# An Antibody Against a Glycine Turn

At the centre of the surface considered here is a glycine. It has no side chain, so a partner that comes close meets mostly bare backbone, which offers hydrogen bonds but little to grip. The loop around it is bordered by acidic residues and by a helix that shows a leucine. The protein is ThiS from Aquabacterium, a small sulfur carrier in thiamine biosynthesis.

Target, ThiS: MPASAGGRHPFTRQDHVMSHSDELTIHTDRGPLTLRAGSTLADAVDLVLAGTDRDPASVATAVNGGFVPRDARARHVLADGDAVLCFSPITGG

The glycine is Gly51, between Ala50 and Thr52. Asp43, Asp46 and Leu47 lie on the neighbouring helix, Asp53, Arg54 and Asp55 continue the loop, and Glu23, Leu33, Thr34 and Arg36 lie on nearby strands.

The binder is an antibody Fv, with a heavy-chain and a light-chain variable domain, each numbered sequentially from its first residue.

Starting antibody, heavy chain then light chain: VH: EVQLQQSGAELVKPGASVKLSCKASGYTSTDYTIYWVKQRPGQGPEWIGEIDPEDGETKFNEKFKSKATLTVDKSSSTAYIQLSSLTSEDSAVYYCSSGDELLRYAPIFYYWGQGTTLTVSS VL: DVVMTQTPKFLLVSAGDRVTITCKASQSIYKNLAWYQQKPGQSPKLLIYYASDRATGVPDRFTGSGYGTDFTFTISAVQAEDLAVYFCQQYRKRPFTFGGGTKLEIK

A model of the two together, with the target as the first chain:
């Protein structure tokens, strides 16, 4: 996302068609989520869990079917079309 | 452009009920939440509750659960808050608010109605 | 409930001054915090969400930062049109709660 005078809020998808695309869309169990390019799994988890009372530390996460441990979330950069799942661990963690 | 248009000011007596409206326009779907907020003079806002216009599901701040009833009329894109058993403590500006399309999962109060002033006076 | 403690309650400053407002949450809200501006006689306007991201059309003199429980909102060079009440709001956990507000006046 270019840092324009209009702030840091993402443009609409129509606005991004003009010359640059700096957004990506991931697929979550709460539906699609639009993020800025360079967003991490930690960012996605924070947004998915907003308003839910669920602690990011209490969920397990997978990207495209591959488990990603909690301490790796902040450096796991997401790509357009990634499937991100948050779920409760069934066995002790 | 999303707009939330609220009904006009109300002057009512203690013990009465009042129903305030919030008409939404500029949305192309009903996948947004309408939030209701109370603000007394010189105080910070208070979240009353919310309603999903798609299925009418509501969530409430426990403080307001017996005071407020939230409904929606999908055909007119209008949300309502009914406040019952009014006292002077209910005198406030009441706002409706909703989220932005790109951030619709997060309960961020992006669009705001102009507010409806309710005065409860004997 | 998450209690949002906002300080200061009042600021009287000169145009061009740097303003800093803080909000402290009674428990971690991660980065699920927004800042609003409410000019006299108007409804609130979203300035900052996700602790640090500016909403569309918000000038870059308005910045936010923080994580967990301690959050800061800054106006780098106050202008006359910034006369307003400012307040934070957490959106991590219901009931969603607001700070008590900071009234900013410019002399």
């Amino acid at each position: 996302m270019p840092a324009s005078a209009g702030g840091r809020h993402p443009f609409t998808r129509q606005d991004h068609v003009m010359s640059h695309s700096d957004e990506l869309t991931i697929h979550t169990d709460r539906g699609p989520l639009t993020l800025r390019a360079g967003s991490t799994l930690a960012d996605a988890v924070d947004l998915v869990l907003a308003g839910t009372d669920r602690d990011p530390a209490s969920v397990a996460t997978a990207v495209n079917g591959g488990f990603v441990p909690r301490d790796a979330r902040a450096r796991h950069v997401l790509a357009d079309g990634d499937a991100v799942l948050c779920f409760s661990p069934i066995t002790g963690g | 452009e999303v707009q939330l248009q609220q009904s006009g000011a109300e002057l009512v007596k203690p013990g009465a009920s009042v129903k305030l409206s919030c008409k939404a326009s500029g949305y192309t779907s009903t996948d947004y939440t309408i939030y209701w907020v109370k603000q007394r003079p010189g105080q910070g806002p208070e979240w009353i509750g919310e309603i999903d216009p798609e299925d009418g599901e509501t969530k409430f701040n426990e403080k307001f659960k017996s005071k407020a009833t939230l409904t929606v009329d999908k055909s007119s894109s209008t949300a309502y808050i009914q406040l019952s058993s009014l006292t002077s403590e209910d005198s406030a500006v009441y706002y409706c608010s909703s989220g932005d399309e790109l951030l619709r999962y997060a309960p961020i109060f992006y669009y705001w109605g102009q507010g409806t002033t309710l005065t409860v006076s004997s | 409930d998450v209690v949002m403690t906002q300080t200061p309650k009042f600021l009287l400053v000169s145009a061009g001054d740097r303003v800093t407002i803080t909000c402290k949450a009674s428990q971690s809200i991660y980065k699920n915090l927004a800042w609003y501006q409410q000019k006299p006689g108007q409804s609130p306007k979203l300035l900052i969400y996700y602790a640090s991201d500016r909403a569309t059309g918000v000038p870059d003199r308005f910045t936010g930062s923080g994580y967990g429980t301690d959050f800061t909102f800054t106006i780098s060079a106050v202008q006359a049109e910034d006369l307003a009440v400012y307040f934070c709001q957490q959106y991590r956990k219901r009931p969603f709660t607001f700070g008590g507000g900071t009234k900013l006046e410019i002399k």

Everything reported below, structures and outcomes alike, is a plausible but untested prediction from a structural model. For the starting antibody, the model gave no dependable placement on the target, so the contacts of its residues could not be stated.

## CDR-H2, the CDR-H3 Tip and CDR-L2

The first candidate carried heavy-chain proline 53 to leucine, in CDR-H2. What the proline touched was unknown. Introducing the swap was predicted to leave the antibody's affinity for the target essentially unchanged. Leucine is larger and more flexible, but with no reliable pose the contacts could not explain the result. The parent sequence stayed as it was.

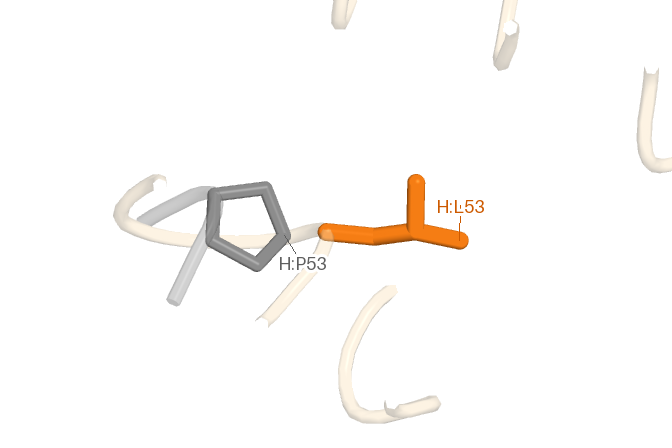
Heavy-chain proline 53 to leucine, with the old side chain in gray and the new one in orange; no target residue (blue) is close enough to be drawn. Only one of the repeated predictions is pictured each time, with dashes for its possible hydrogen bonds; the text follows the consensus of the predictions, so the two can differ.

The next candidate paired two neighbouring CDR-H3 swaps, heavy-chain alanine 106 to serine and proline 107 to glycine. Neither original residue had a dependable contact. The double variant was predicted to engage the target less strongly than the parent sequence did, and it was set aside. Glycine makes a loop more flexible, which may have contributed, but the two swaps were not separated.

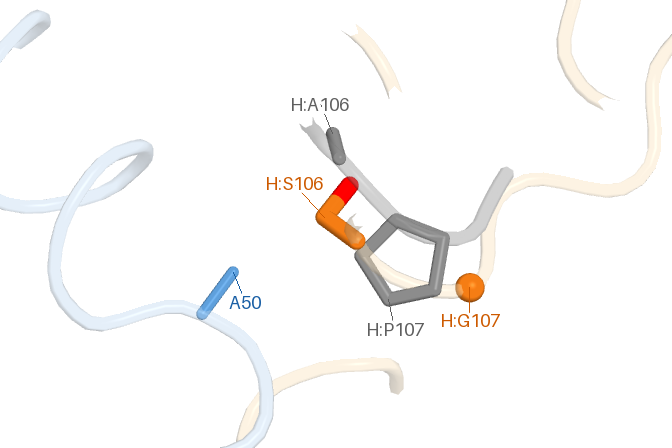
Heavy-chain alanine 106 to serine and proline 107 to glycine, near target Ala50, with the old binder laid onto the new pose.

Another candidate joined heavy-chain tyrosine 110 to arginine, in CDR-H3, with light-chain arginine 54 to asparagine, in CDR-L2. The contacts of both residues were unresolved. Benchmarked against the parent sequence, the pair was predicted to rank about equally for binding, and it was not carried forward. One swap added a positive charge and the other removed one, but no contact showed whether either mattered.

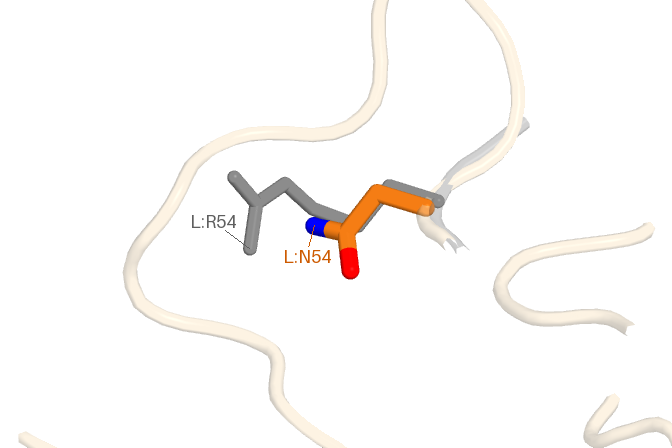
Light-chain arginine 54 to asparagine, with the old binder laid onto the new pose; no target residue is close enough to be drawn.

## CDR-L1, CDR-L3 and the Start of CDR-H3

The light chain supplied the next pair: tyrosine 30 to leucine in CDR-L1 and arginine 94 to histidine in CDR-L3. Their contacts in the parent were again uncertain. Introducing both was predicted to leave affinity for the target roughly unchanged, so the parent stood. Leucine gives up the tyrosine's ring and hydroxyl, yet no cost appeared in this poorly resolved setting.

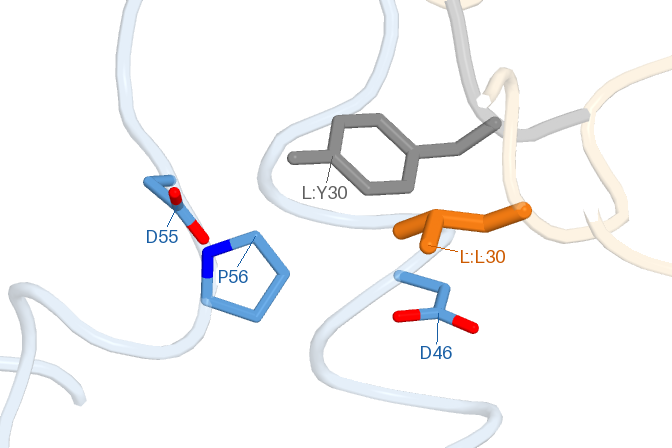
Light-chain tyrosine 30 to leucine, near target Asp46, Asp55 and Pro56.

Heavy-chain aspartate 100 to asparagine, early in CDR-H3, came next. The aspartate had no dependable contact. The variant was predicted to engage the target about as strongly as the parent sequence did, and it was not adopted. The swap removes a negative charge while keeping nearly the same shape, so that charge was probably not critical.

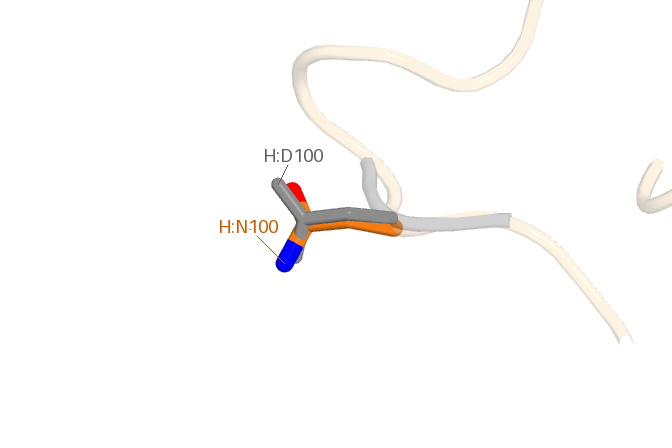
Heavy-chain aspartate 100 to asparagine, with the old binder laid onto the new pose; no target residue is close enough to be drawn.

A further candidate combined light-chain asparagine 32 to threonine, in CDR-L1, with arginine 92 to proline, in CDR-L3. Contacts for both were unresolved. Benchmarked against the parent sequence, the pair was predicted to rank lower for binding, and it was dropped. Proline removes the arginine's charge and stiffens the loop, a possible reason, though the threonine may have shared in the loss.

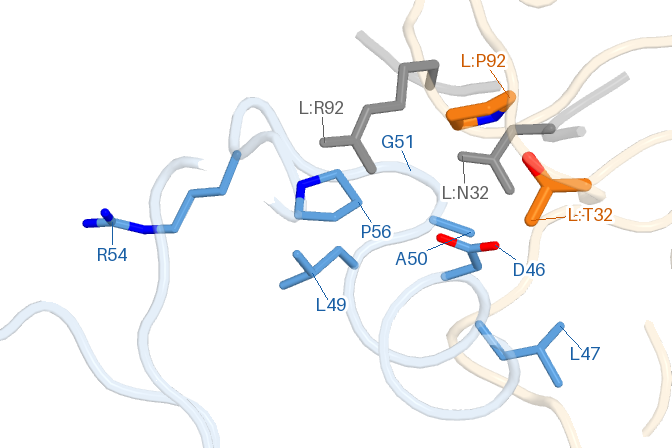
Light-chain asparagine 32 to threonine and arginine 92 to proline, near target Asp46, Leu47, Leu49, Ala50, Gly51, Arg54 and Pro56.

## CDR-H3 and Its Light-Chain Neighbours

Heavy-chain tyrosine 105 to serine exchanged a large aromatic side chain in CDR-H3 for a small polar one. The tyrosine's own contacts were not yet reliable. Introducing the swap was predicted to leave affinity for the target about the same, and the parent was kept. The ring at this position was apparently not essential, although the pose was too uncertain to say why.

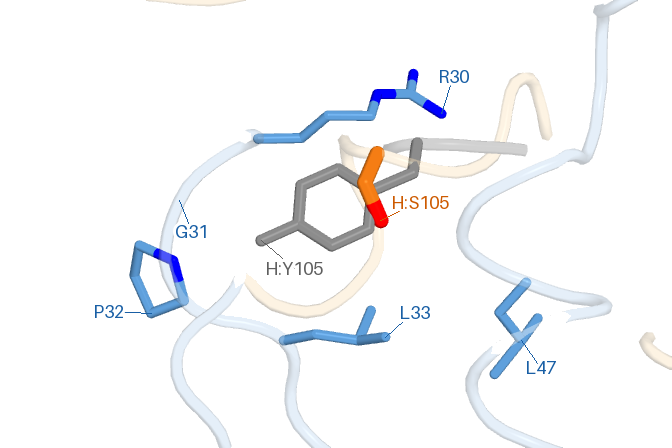
Heavy-chain tyrosine 105 to serine, near target Arg30, Gly31, Pro32, Leu33 and Leu47.

Two acids entered together in the next candidate: heavy-chain leucine 102 to glutamate, in CDR-H3, and light-chain tyrosine 91 to aspartate, in CDR-L3. Neither original residue had a trustworthy contact. The variant was predicted to engage the target less strongly than the parent sequence did, and it was rejected. Added negative charge probably suits a surface rich in aspartate and glutamate poorly, but the share of each swap is unknown.

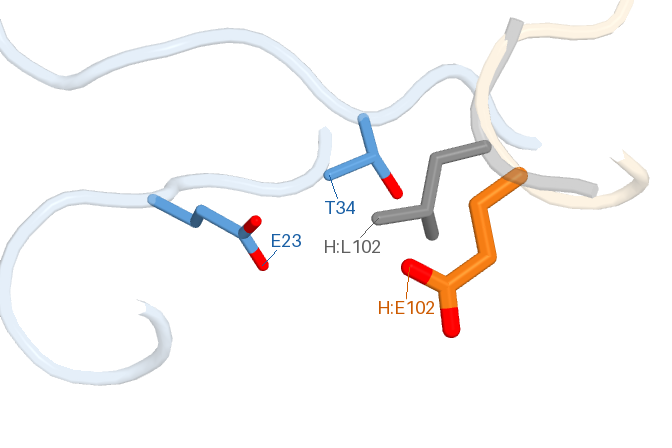
Heavy-chain leucine 102 to glutamate, near target Glu23 and Thr34, with the old binder laid onto the new pose.

Heavy-chain proline 107 to tyrosine returned to CDR-H3, this time with no accompanying swap. The proline's contacts remained unresolved. Benchmarked against the parent sequence, the variant was predicted to rank about equally for binding, and it was not kept. Proline and tyrosine both offer nonpolar surface, so the position may accept either.

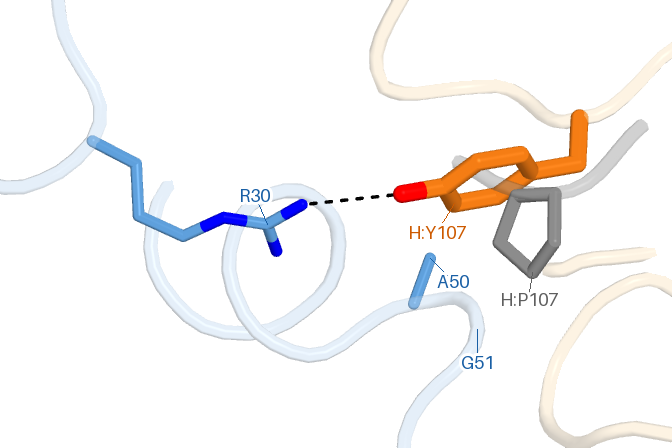
Heavy-chain proline 107 to tyrosine, near target Arg30, Ala50 and Gly51.

Light-chain asparagine 32 to arginine placed a long, positively charged side chain in CDR-L1. No dependable contact was known for the asparagine. Introducing it was predicted to leave affinity for the target much as before, and the parent was unchanged. The extra charge brought no visible benefit, and the contacts did not explain why.

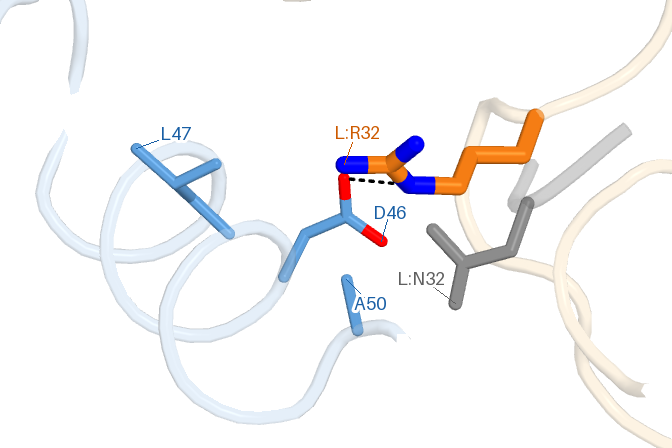
Light-chain asparagine 32 to arginine, near target Asp46, Leu47 and Ala50.

Light-chain tyrosine 91 to alanine shortened a residue in the middle of CDR-L3. The tyrosine still had no reliable contact. The variant was predicted to engage the target more strongly than the parent sequence did, so alanine 91 was carried forward. The model now placed the alanine lightly against target Ala50 and Gly51. A smaller side chain probably leaves room for the loop to approach this turn.

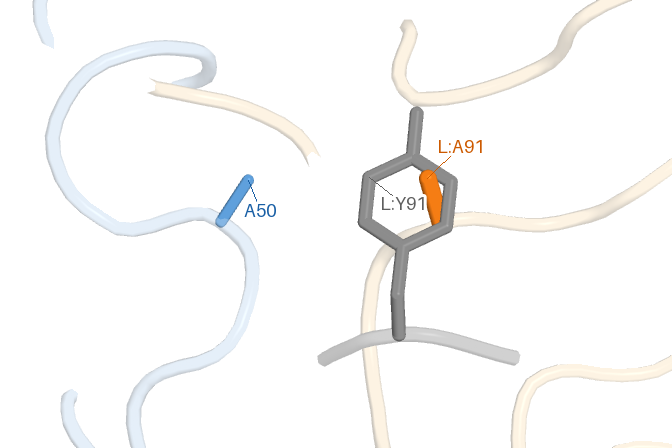
Light-chain tyrosine 91 to alanine, near target Ala50.

## Heavy-Chain Position 102 and CDR-L2

Heavy-chain leucine 102 to serine was tried in this new parent, where the leucine made only slight contact with target Arg13. Benchmarked against the parent sequence, the variant was predicted to rank about equally for binding, and it was not retained. The whole pose shifted: serine grazed Thr34 and light-chain Tyr30 settled against Asp55, while heavy-chain Pro107 left Ala50. That exchange of contacts may account for the even result.

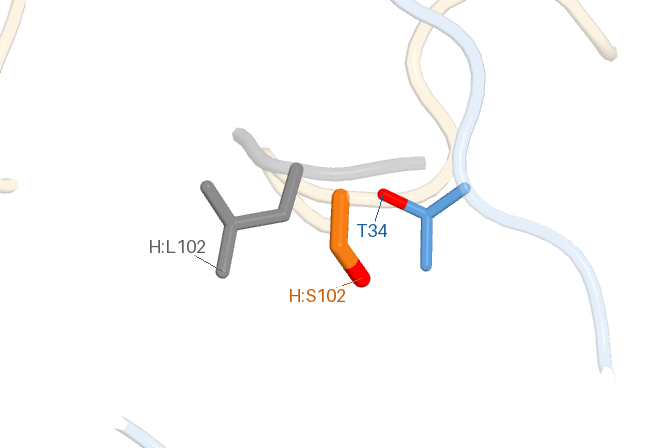
Heavy-chain leucine 102 to serine, near target Thr34, with the old binder laid onto the new pose.

The following candidate paired heavy-chain leucine 102 to lysine with light-chain tyrosine 50 to proline, in CDR-L2. The leucine again had only its slight touch on Arg13, while the tyrosine lay against Leu47. Introducing both was predicted to increase affinity for the target, and both were carried forward. In a shifted pose, lysine lay lightly by Thr34 and proline kept the contact with Leu47. Light-chain Tyr30 gained Asp55 and Tyr49 gained Leu47, although Arg92 lost a hydrogen bond to the backbone of Thr52. A positive charge probably suits this acidic surface, but the two swaps cannot be credited separately.

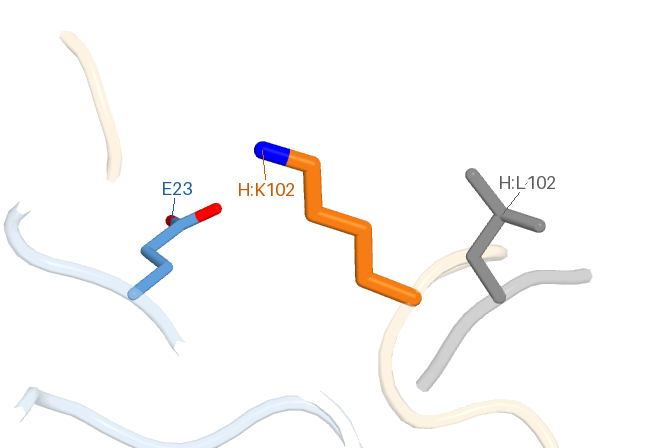
Heavy-chain leucine 102 to lysine, near target Glu23, with the old binder laid onto the new pose.

## The Light Chain Along the Helix and Turn

Light-chain tyrosine 30 to methionine revisited CDR-L1. In the current parent, the tyrosine packed against Asp46, Asp55 and Pro56 and hydrogen-bonded to Asp55. The variant was predicted to engage the target less strongly than the parent sequence did, and it was discarded. Methionine still reached Asp46 and Pro56, and new hydrogen bonds formed from Ala91 to Gly51 and from Arg92 to Thr52. Methionine has no hydroxyl, so the lost bond to Asp55 probably outweighed those gains.

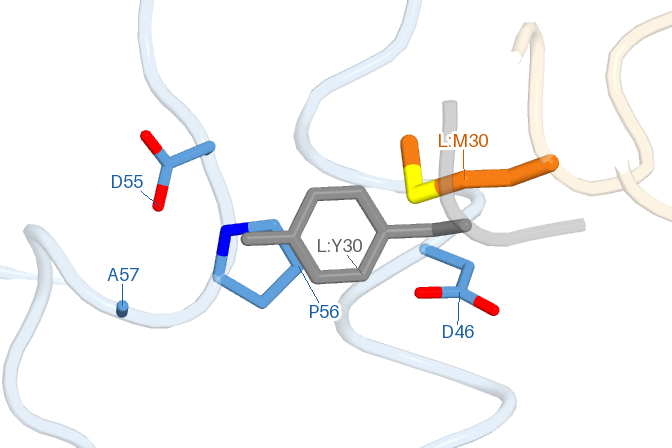
Light-chain tyrosine 30 to methionine, near target Asp46, Asp55, Pro56 and Ala57.

Light-chain tyrosine 49 to leucine altered a framework residue beside CDR-L2, one that packed against target Leu47. Benchmarked against the parent sequence, the variant was predicted to rank lower for binding, and it was not adopted. The leucine held no steady contact, and light-chain Lys31 also left Asp43, while heavy-chain Tyr105 gained Gly31. Leucine is smaller than tyrosine and probably could not cover the helix as well.

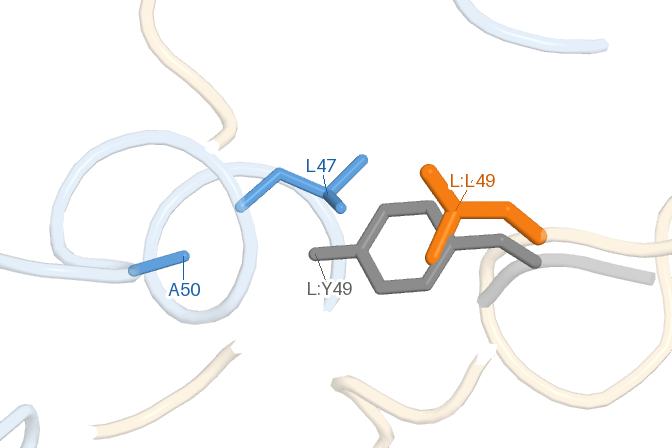
Light-chain tyrosine 49 to leucine, near target Leu47 and Ala50.

Light-chain arginine 92 to lysine exchanged one long, positively charged side chain for another. The arginine's side chain hydrogen-bonded to the backbone of Leu49 and Arg54, and its own backbone bonded to that of Gly51. Introducing the swap was predicted to increase affinity for the target, and lysine 92 was carried forward. Both kinds of bond now also reached Thr52. Heavy-chain Pro107 met Gly51, light-chain Asn32 met Ala50, and light-chain Tyr67 met Asp46. Since charge was conserved, the broader set of contacts is the likelier reason.

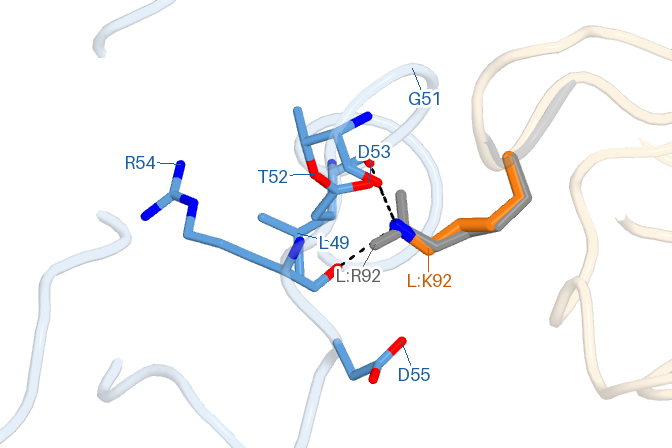
Light-chain arginine 92 to lysine, near target Leu49, Gly51, Thr52, Asp53, Arg54 and Asp55, with the old binder laid onto the new pose.

## Heavy-Chain Position 105 and Light-Chain Position 53

Heavy-chain tyrosine 105 to phenylalanine was combined with light-chain aspartate 53 to serine. The tyrosine packed against Arg30 and Leu33, and the aspartate formed a salt bridge with Arg36. The double variant was predicted to engage the target about as strongly as the parent sequence did, and neither swap was kept. Phenylalanine packed against Arg30 and Val48, serine made no steady contact, and heavy-chain Lys102 lost a salt bridge with Glu23. The contacts do not explain why losing two salt bridges carried no predicted cost.

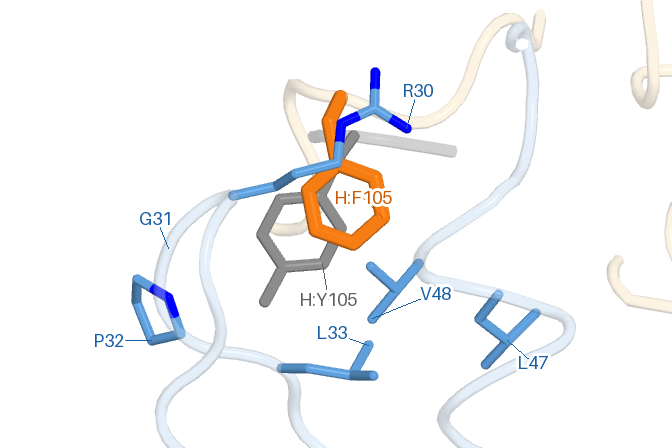
Heavy-chain tyrosine 105 to phenylalanine, near target Arg30, Gly31, Pro32, Leu33, Leu47 and Val48.

## The Assembled Interface

The best design overall was therefore the parent that went into that comparison, with heavy-chain lysine 102 and light-chain proline 50, alanine 91 and lysine 92. It was predicted to bind far more strongly than the starting antibody, in a pose the model held with moderate confidence.

Best design, heavy chain then light chain: VH: EVQLQQSGAELVKPGASVKLSCKASGYTSTDYTIYWVKQRPGQGPEWIGEIDPEDGETKFNEKFKSKATLTVDKSSSTAYIQLSSLTSEDSAVYYCSSGDEKLRYAPIFYYWGQGTTLTVSS VL: DVVMTQTPKFLLVSAGDRVTITCKASQSIYKNLAWYQQKPGQSPKLLIYPASDRATGVPDRFTGSGYGTDFTFTISAVQAEDLAVYFCQQAKKRPFTFGGGTKLEIK

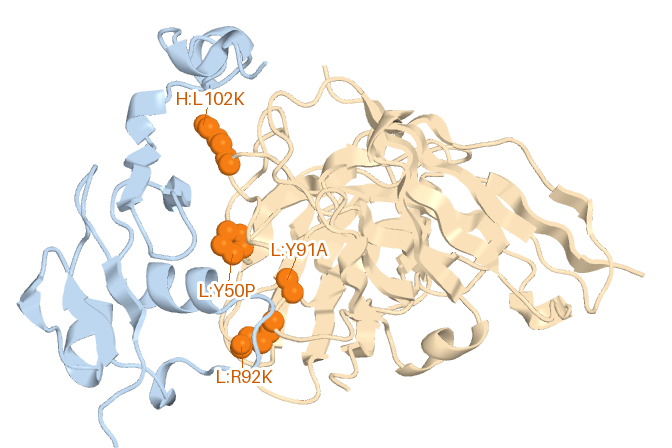
The whole final complex, with the target in pale blue, the binder in pale orange and the side chains that differ from the start as orange spheres.

## What This Target Wants from a Binder

The predictions favor a light chain that does most of the work. Around Gly51, they favor a small residue at light-chain position 91, where alanine surpassed tyrosine, and a long, positively charged one at position 92. There lysine surpassed arginine, while proline, tested only alongside a swap at position 32, accompanied a loss.

Along the helix, they favor tyrosine at light-chain positions 30 and 49. Methionine at 30 and leucine at 49 each weakened predicted binding, although leucine at 30, paired with another swap, had looked neutral before the pose was resolved. Light-chain Lys31, never varied, paired with Asp43 in the final model, which fits the acidic surroundings.

In the heavy chain, position 102 seems to suit lysine, which faces Glu23 in the final model, but its benefit was seen only together with light-chain proline 50. Serine there was neutral. Position 105 looks tolerant, and position 107 accepted proline or tyrosine, while glycine was seen only in a weaker pair.

The predictions advise against adding acids at heavy-chain 102 and light-chain 91 together, and against trimming the tyrosines that cover the helix. They also caution against counting salt bridges alone: the one between light-chain Asp53 and Arg36 could be lost, in company with another swap, without a predicted penalty.